A tyrosine stands out on one helix of phosphopantetheine adenylyltransferase from Oceanospirillales, in a site that mixes aliphatic side chains with charged and polar ones. The binder facing it is a helical minibinder of 63 residues. Every structure and outcome here comes from a computational prediction, and none has been measured experimentally.

Target sequence: MTTIVYPGTFDPITNGHIDLIERAAPLFERLLVAVAASPRKRPALSLDQRVTLASEVLSGIPNVEVIGFDGLTTDFLIEQEARVLLRGLRSSADFDYELQLAQINRIQLPGTESLFMAPAPENACISSTIVREIARLHGDVSRLVPAAVAQALSVRFADEAAERGE

Starting binder: SDELKAALEAKNPEELEEFFEEFIKEFKKNGGDSEAIEEFQELIQSATPEQLKLLSELMEEFR

Structure prediction before any mutation:
């Protein structure tokens, strides 16, 4: 019985993340989407918003749960009695970075393993950073994220523009 | 190395955080060449468990 943990900031969750979760979930007994607080990245959406949006858009997948956390990924793994991490992988440079992080995680919590999945080809270019940049410029993100996510970003960046008198 | 270990121990928390952020940034720029990987491995070996906690947290945030 294997629980796999998919950690990330998910600011916001995108169609790329959802595709990967949909393909990973049937391979494991349970998949936890672990939404990191990530205060240094200064997320556009609050932790509660990111958890709520991810929970809503993933609600159709029975063995998937969404949980927010702050602090170390390995502490979260201990709390959830899990030892397997899911990572998305787009390039060889991503792999070298993830390999170093996987080694540190294994040192911090022996028995920790990282599994990697490639994105489906149609989702390879979707990233939360690109989605946020398009939304900040009031562009159309409807092909990149679910409607609820697009709405949340629209409100968020309308508020930001109003604060600057734009 | 003993030199790197001593240099890390000499840093206050804010300085250590800045050092790790810059180290991560440079690693991402250099795209996993063998020298960059070796330098990262030496950092991992020289850091204390508490320093590794901070490093992993920063790496997760800057993925």
């Amino acid at each position: 019985m294997t629980t796999i943990v998919y950690p990330g900031t998910f600011d916001p969750i995108t169609n790329g993340h959802i595709d990967l979760i949909e393909r990973a979930a049937p391979l494991f007994e349970r998949l936890l989407v672990a939404v990191a607080a990530s205060p240094r990245k200064r997320p556009a959406l609050s932790l509660d918003q990111r958890v709520t949006l991810a929970s809503e858009v993933l609600s159709g997948i029975p063995n998937v749960e969404v949980i927010g956390f702050d602090g170390l990924t390995t502490d979260f793994l201990i709390e959830q009695e899990a030892r397997v991490l899911l990572r998305g992988l787009r390039s060889s440079a991503d792999f070298d970075y993830e390999l170093q992080l996987a080694q540190i995680n294994r040192i911090q919590l022996p028995g920790t393993e990282s599994l990697f999945m490639a994105p489906a080809p149609e989702n390879a270019c979707i990233s939360s950073t690109i989605v946020r940049e398009i939304a900040r410029l009031h562009g159309d993100v409807s092909r990149l994220v679910p409607a609820a996510v697009a709405q949340a970003l629209s409100v968020r960046f309308a508020d930001e523009a109003a604060e600057r008198g734009e | 190395s003993d030199e790197l270990k001593a240099a890390l121990e000499a840093k206050n928390p804010e300085e250590l955080e800045e050092f790790f952020e810059e180290f991560i940034k440079e690693f991402k720029k250099n795209g996993g060449d063998s020298e960059a990987i070796e330098e990262f491995q030496e950092l991992i070996q020289s850091a204390t468990p508490e320093q590794l906690k901070l490093l992993s947290e920063l790496m997760e945030e800057f993925r």

At the start, the binder's Ile24, Phe27, Lys28, Met59 and Arg63 surround the target's Tyr97, while Ile44 and Leu55 rest against target Ile104. Binder Glu17 and Glu61 form salt bridges with target Arg40. All mutations are in the binder, and each mutant is compared with the parent, the best design up to that point.

Ser56Gln with Glu57Arg comes out about level in the prediction, so the parent stays. The longer Gln56 reaches target Leu72 and Ile104 and hydrogen-bonds to Thr74 and Asn105. Arg57, however, brings positive charge near target Arg40, and binder Glu60 loses its salt bridge to Arg87. Gains and losses may cancel.

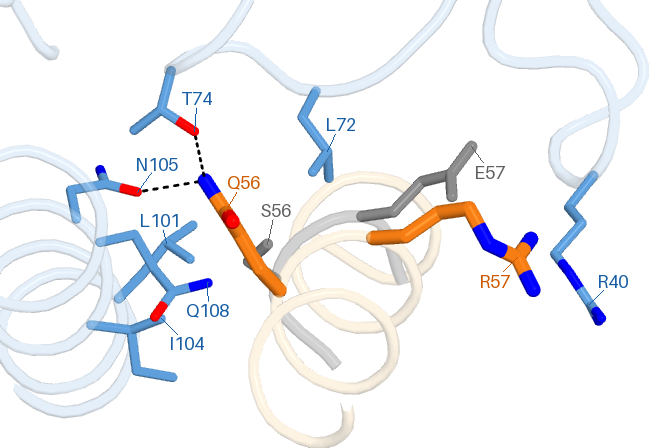
Ser56Gln and Glu57Arg near target Arg40, Leu72, Thr74 and Asn105, with old side chains gray, new ones orange and target residues blue. In every panel, a dashed line is a polar contact in that particular model; some don't hold up in repeat predictions, and the text doesn't count them.

Lys28Val and Ile44Tyr together come out behind. Val28 still meets target Tyr97, and Tyr44 spreads across Gln100, Gln103, Ile104 and Ile107. But binder Gln41 loses its hydrogen bonds to those target glutamines, so the ring may be displacing a useful polar contact.

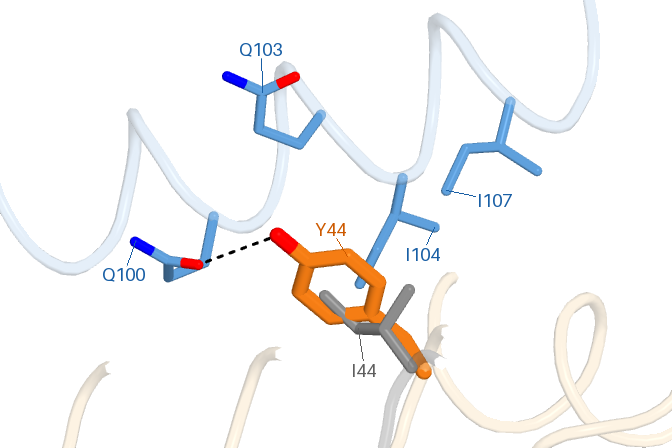
Ile44Tyr with target Gln100, Gln103, Ile104 and Ile107.

With Phe27Tyr and Arg63Ala, the prediction puts the mutant behind. Tyr27 no longer lies against target Asp96. Ala63 still touches Tyr97 but is too short for Arg87 and Leu101, and cannot pair with Glu98. That lost salt bridge may outweigh any relief of repulsion from Arg87.

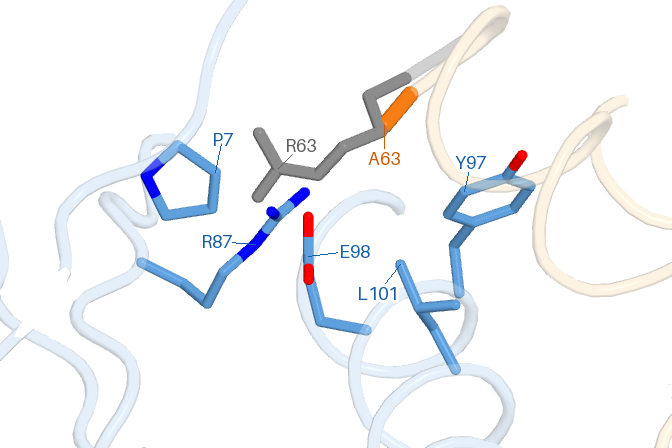
Arg63Ala with target Arg87, Tyr97, Glu98 and Leu101.

The mutant carrying Lys28Met, Gly31His, Gln41Asp and Ile44Gln falls far behind. Met28 keeps target Tyr97, and His31 adds contact with Ala93 and Asp96. The shorter Asp41 loses the hydrogen bonds to Gln100 and Gln103, while polar Gln44 leaves Ile104 for Ile107. These losses plausibly dominate.

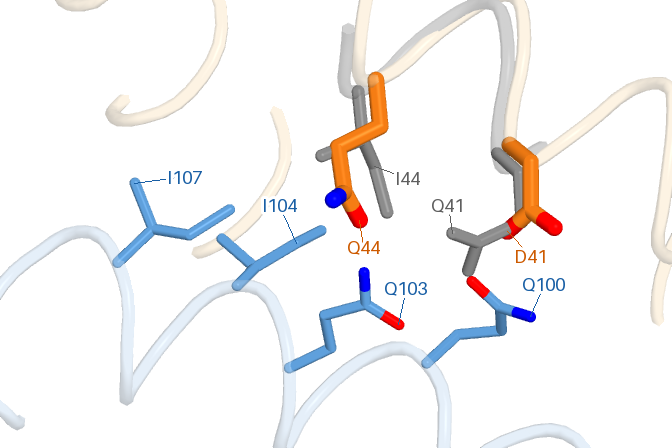
Ile44Gln and Gln41Asp with target Gln100, Gln103, Ile104 and Ile107.

Met59Trp plus Phe62Leu comes out far behind, and the model cannot place it reliably. In the parent, Met59 fits among target Tyr97, Gln100 and Leu101, and Phe62 leans on Arg40. A rigid indole may not fit where flexible methionine does, though there are no trustworthy new contacts to check.

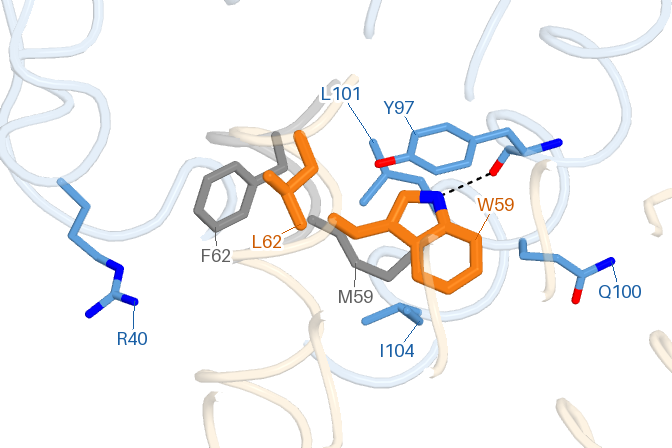
Met59Trp and Phe62Leu with target Arg40, Tyr97, Gln100 and Leu101.

Combining Asp33Glu, Lys53Arg, Glu57Arg and Phe62Met brings the design out ahead in the prediction, and all four carry into the new parent. Arg53 keeps the lysine's contact with target Leu72 and adds a salt bridge to Asp75. Arg57 also settles against Leu72, and binder Leu52 gains Ile107. Met62 gives up Arg40, and position 33 has no lasting contact either way. The new charge pair is an appealing explanation, but it is not isolated.

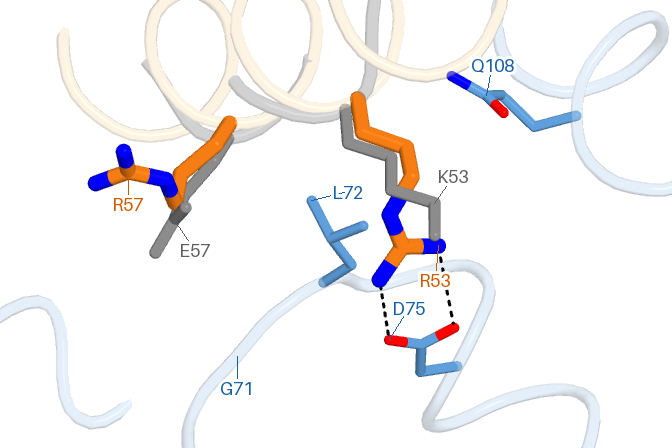
Lys53Arg and Glu57Arg with target Gly71, Leu72 and Asp75.

Glu21Ser, Ile37Tyr, Met59Phe and Arg63Glu leave the mutant far behind this parent. Ser21 drops a salt bridge to target Arg40, and Glu63 pairs with Arg87 at the price of facing acidic Glu98. Tyr37 gains Gln100 and Phe59 gains Ile104, but binder Phe27 loses Tyr97 and Leu52 loses Ile104 and Ile107. The added rings may disturb their neighbours' fit.

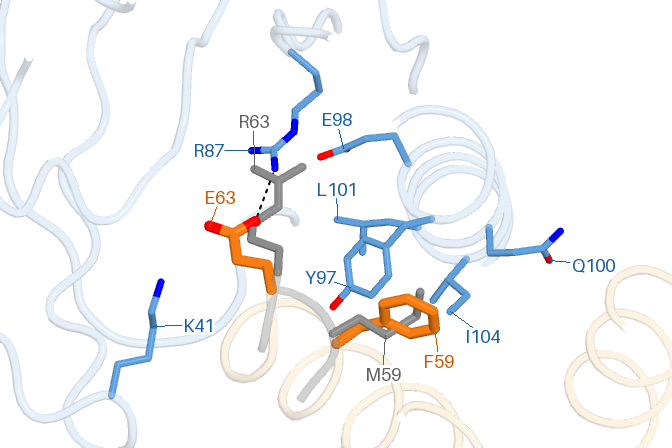
Arg63Glu and Met59Phe with target Arg87, Tyr97, Glu98 and Ile104.

For Phe40Gly with Met62Tyr, the predicted result is far behind the parent. Tyr62 restores an aromatic contact with target Arg40, but Gly40 hardly reaches Gln100, and binder Met59 loses that residue too. Replacing a large ring with glycine probably leaves a gap and loosens the binder's helix.

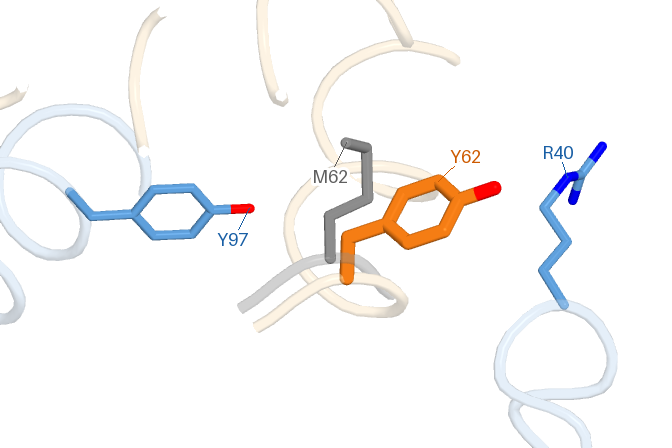
Met62Tyr with target Arg40 and Tyr97.

Lys28Asn, Gly31Tyr, Leu52His and Leu55Gly together land far behind, with no dependable binding arrangement. The parent's leucines both cover target Ile104, and Lys28 lies along Tyr97. Stripping that nonpolar surface is a likely cost, as may be a bulky ring at a loop glycine.

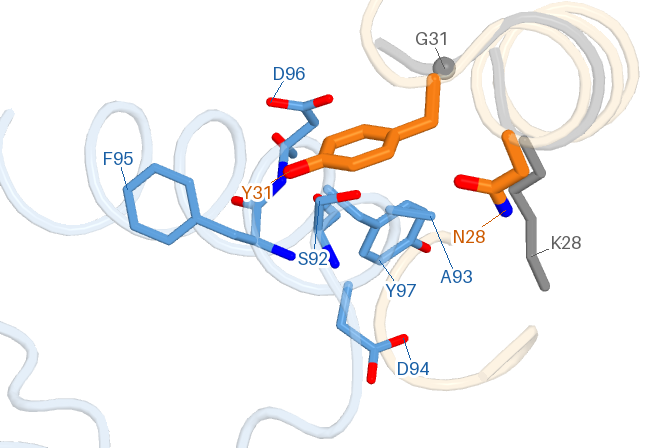
Gly31Tyr and Lys28Asn laid onto the parent's pose, near target Ala93, Asp96 and Tyr97.

The prediction places Glu17Asp, Leu55Phe, Arg57Asn and Glu61Asp, taken together, behind the parent. Asp17 keeps its salt bridge to target Arg40, Phe55 keeps Ile104 and Asn57 keeps Leu72. The shorter Asp61, though, loses Arg40 and touches Lys41 instead. Binder Leu52 also leaves Ile104 and Ile107, so both reach and fit may suffer.

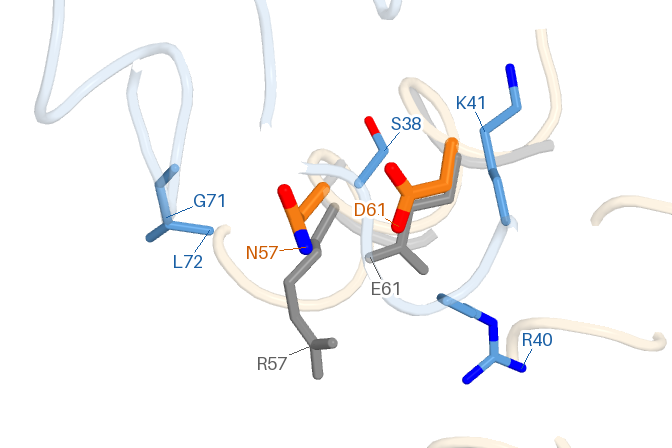
Glu61Asp and Arg57Asn with target Arg40, Lys41 and Leu72.

Phe27Leu paired with Glu60Leu also comes out behind. Leu27 loses target Asp96. Glu60 hydrogen-bonds to Thr73 and pairs with Arg87 in the parent, whereas Leu60 can do neither and touches Pro7. Binder Glu61 loses Arg40 as well. This polar corner seems a poor home for leucine.

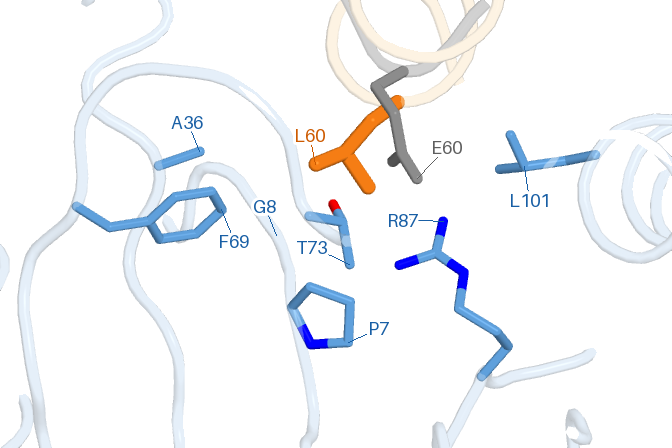
Glu60Leu with target Pro7, Thr73 and Arg87.

Phe27Asp, Glu60Gln, Glu61Arg and Arg63Lys drop the mutant far behind, and its position on the target is uncertain. Judging from the parent, Asp27 would put an acid beside target Asp96, Arg61 a base beside Arg40, and Gln60 could not pair with Arg87. Poorly matched charges are a reasonable guess.

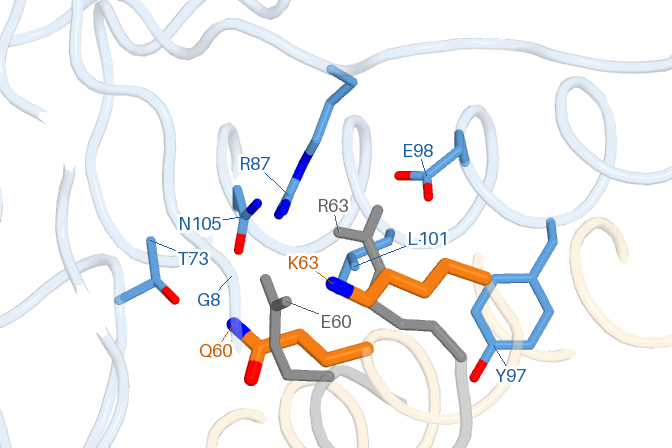
Arg63Lys and Glu60Gln laid onto the parent's pose, near target Thr73, Arg87 and Glu98.

Gln41Phe, Ile44Val, Arg53Ser and Met62Asn give a mutant that trails in the prediction. Phe41 cannot hydrogen-bond to target Gln100 and Gln103, and Ser53 trades the Asp75 salt bridge for a hydrogen bond to Gln108. Val44 retains Ile104, and position 62 stays marginal. The polar losses may be responsible, along with binder Leu52 leaving Ile104 and Ile107.

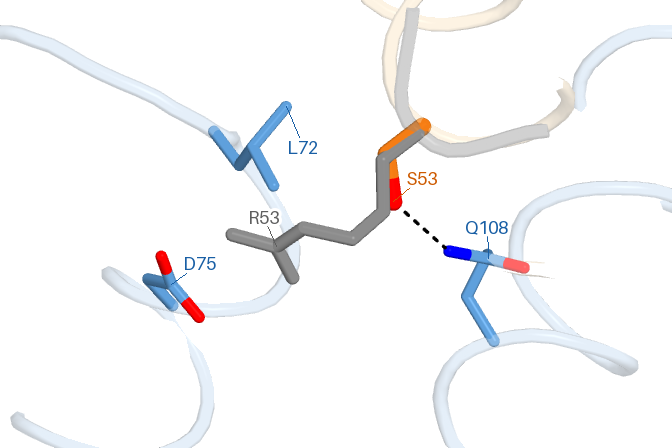
Arg53Ser with target Leu72, Asp75 and Gln108.

Ile44Leu with Leu55Glu comes out far behind. Both new residues still touch target Ile104, although binder Leu52 loses it and Ile107. The contacts alone hardly explain so large a drop, but pressing a carboxylate against a hydrophobic patch is probably costly.

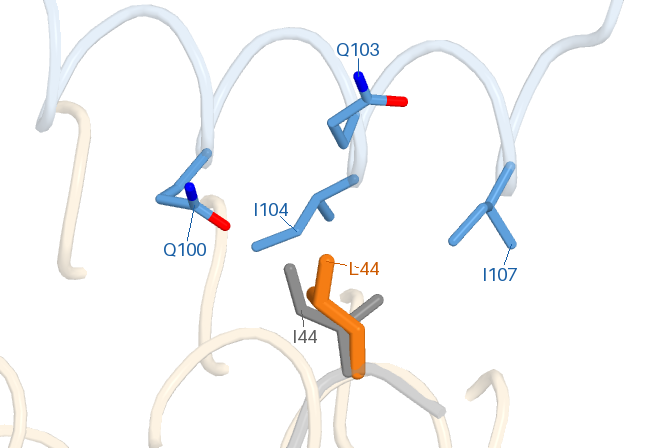
Ile44Leu with target Gln100, Gln103, Ile104 and Ile107.

With Lys28Glu, Gly31His, Gly32Tyr and Arg63Asp, the design again finishes far behind. Glu28 keeps target Tyr97 and His31 hydrogen-bonds to Asp96, but Tyr32 loses the glycine's backbone bond to Asp96. Asp63 likely turns attraction to Glu98 into repulsion. Binder Glu60 and Glu61 also lose their salt bridges.

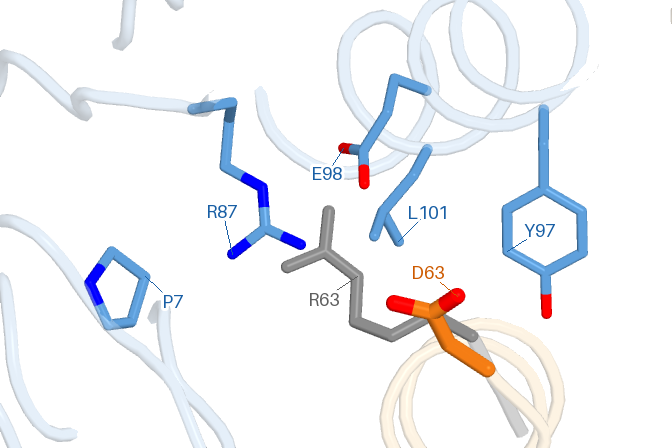
Arg63Asp with target Arg87, Tyr97 and Glu98.

Met59Glu and Arg63Tyr put the mutant far behind in the prediction. Glu59 hydrogen-bonds to target Tyr97 but brings charge against Leu101, and Tyr63 abandons Tyr97 and Glu98 for a backbone bond to target Lys41. Binder Gly32 and Gln41 lose their hydrogen bonds too, suggesting a wider shift of the interface.

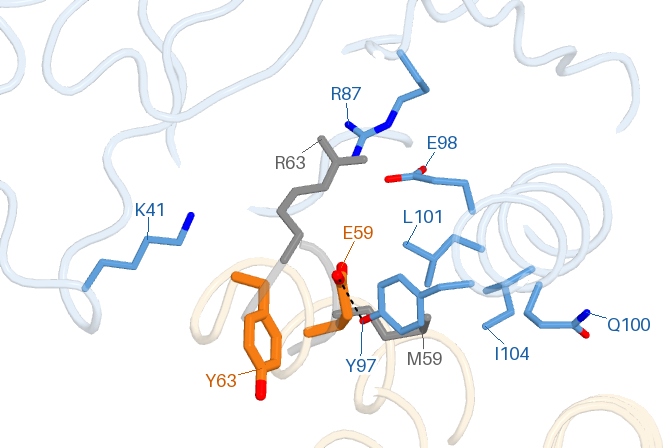
Met59Glu and Arg63Tyr with target Lys41, Tyr97, Glu98 and Leu101.

Glu35Gly with Ser56Gln comes out ahead, and both enter the parent. Position 35 has no stable target contact before or after. Gln56 again fills space that serine scarcely reaches, lying against target Leu72 and Ile104 and hydrogen-bonding to Thr74 and Asn105. Binder Glu60 again loses its Arg87 salt bridge. The same glutamine contacts gave no net gain earlier, so any benefit probably depends on the accompanying residues, and Gly35 may contribute.

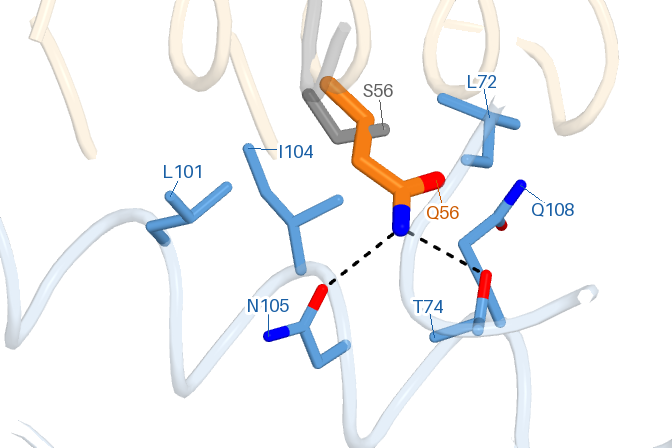
Ser56Gln with target Leu72, Thr74, Ile104 and Asn105.

Pro13Glu with Glu21Ile comes out roughly even, and neither is kept. Position 13 stays clear of the target, while Ile21 gives up the salt bridge to target Arg40. That bridge appears dispensable, perhaps because binder Glu17 and Glu61 also pair with the arginine.

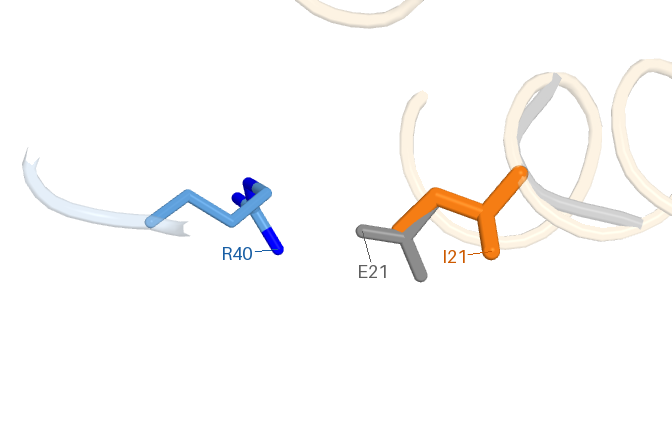
Glu21Ile with target Arg40.

The best design carries Asp33Glu, Glu35Gly, Lys53Arg, Ser56Gln, Glu57Arg and Phe62Met. It comes out ahead of the start, with a confidently predicted interface.

Final binder: SDELKAALEAKNPEELEEFFEEFIKEFKKNGGESGAIEEFQELIQSATPEQLRLLQRLMEEMR

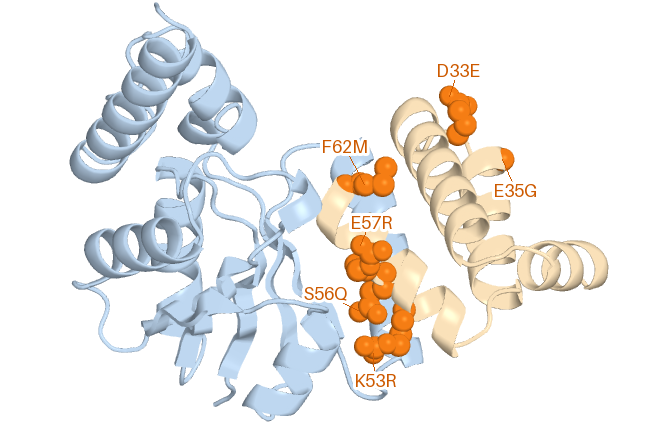
The final complex, with the target pale blue, the binder pale orange and side chains that differ from the start as orange spheres.

The predictions favor a binder that fits closely along the target helix running through Tyr97, Gln100, Leu101 and Ile104. That means phenylalanine at binder positions 27 and 40, flexible methionine at 59, isoleucine at 44 and leucine at 52 and 55. Around this core they favor long polar side chains: Arg63 for target Glu98, Arg53 for Asp75, Gln56 for Thr74 and Asn105, Glu60 for Thr73, and acids such as Glu17 and Glu61 for Arg40. Binder Gln41 also seems worth keeping.

They disfavor acids at 27, 55, 59 or 63, rings at 44 or 59, and glycine in place of large interface residues, and extra contacts seldom make up for disturbing existing ones. Since every mutant combines mutations, these preferences are inferred from patterns, and no single substitution has been tested alone.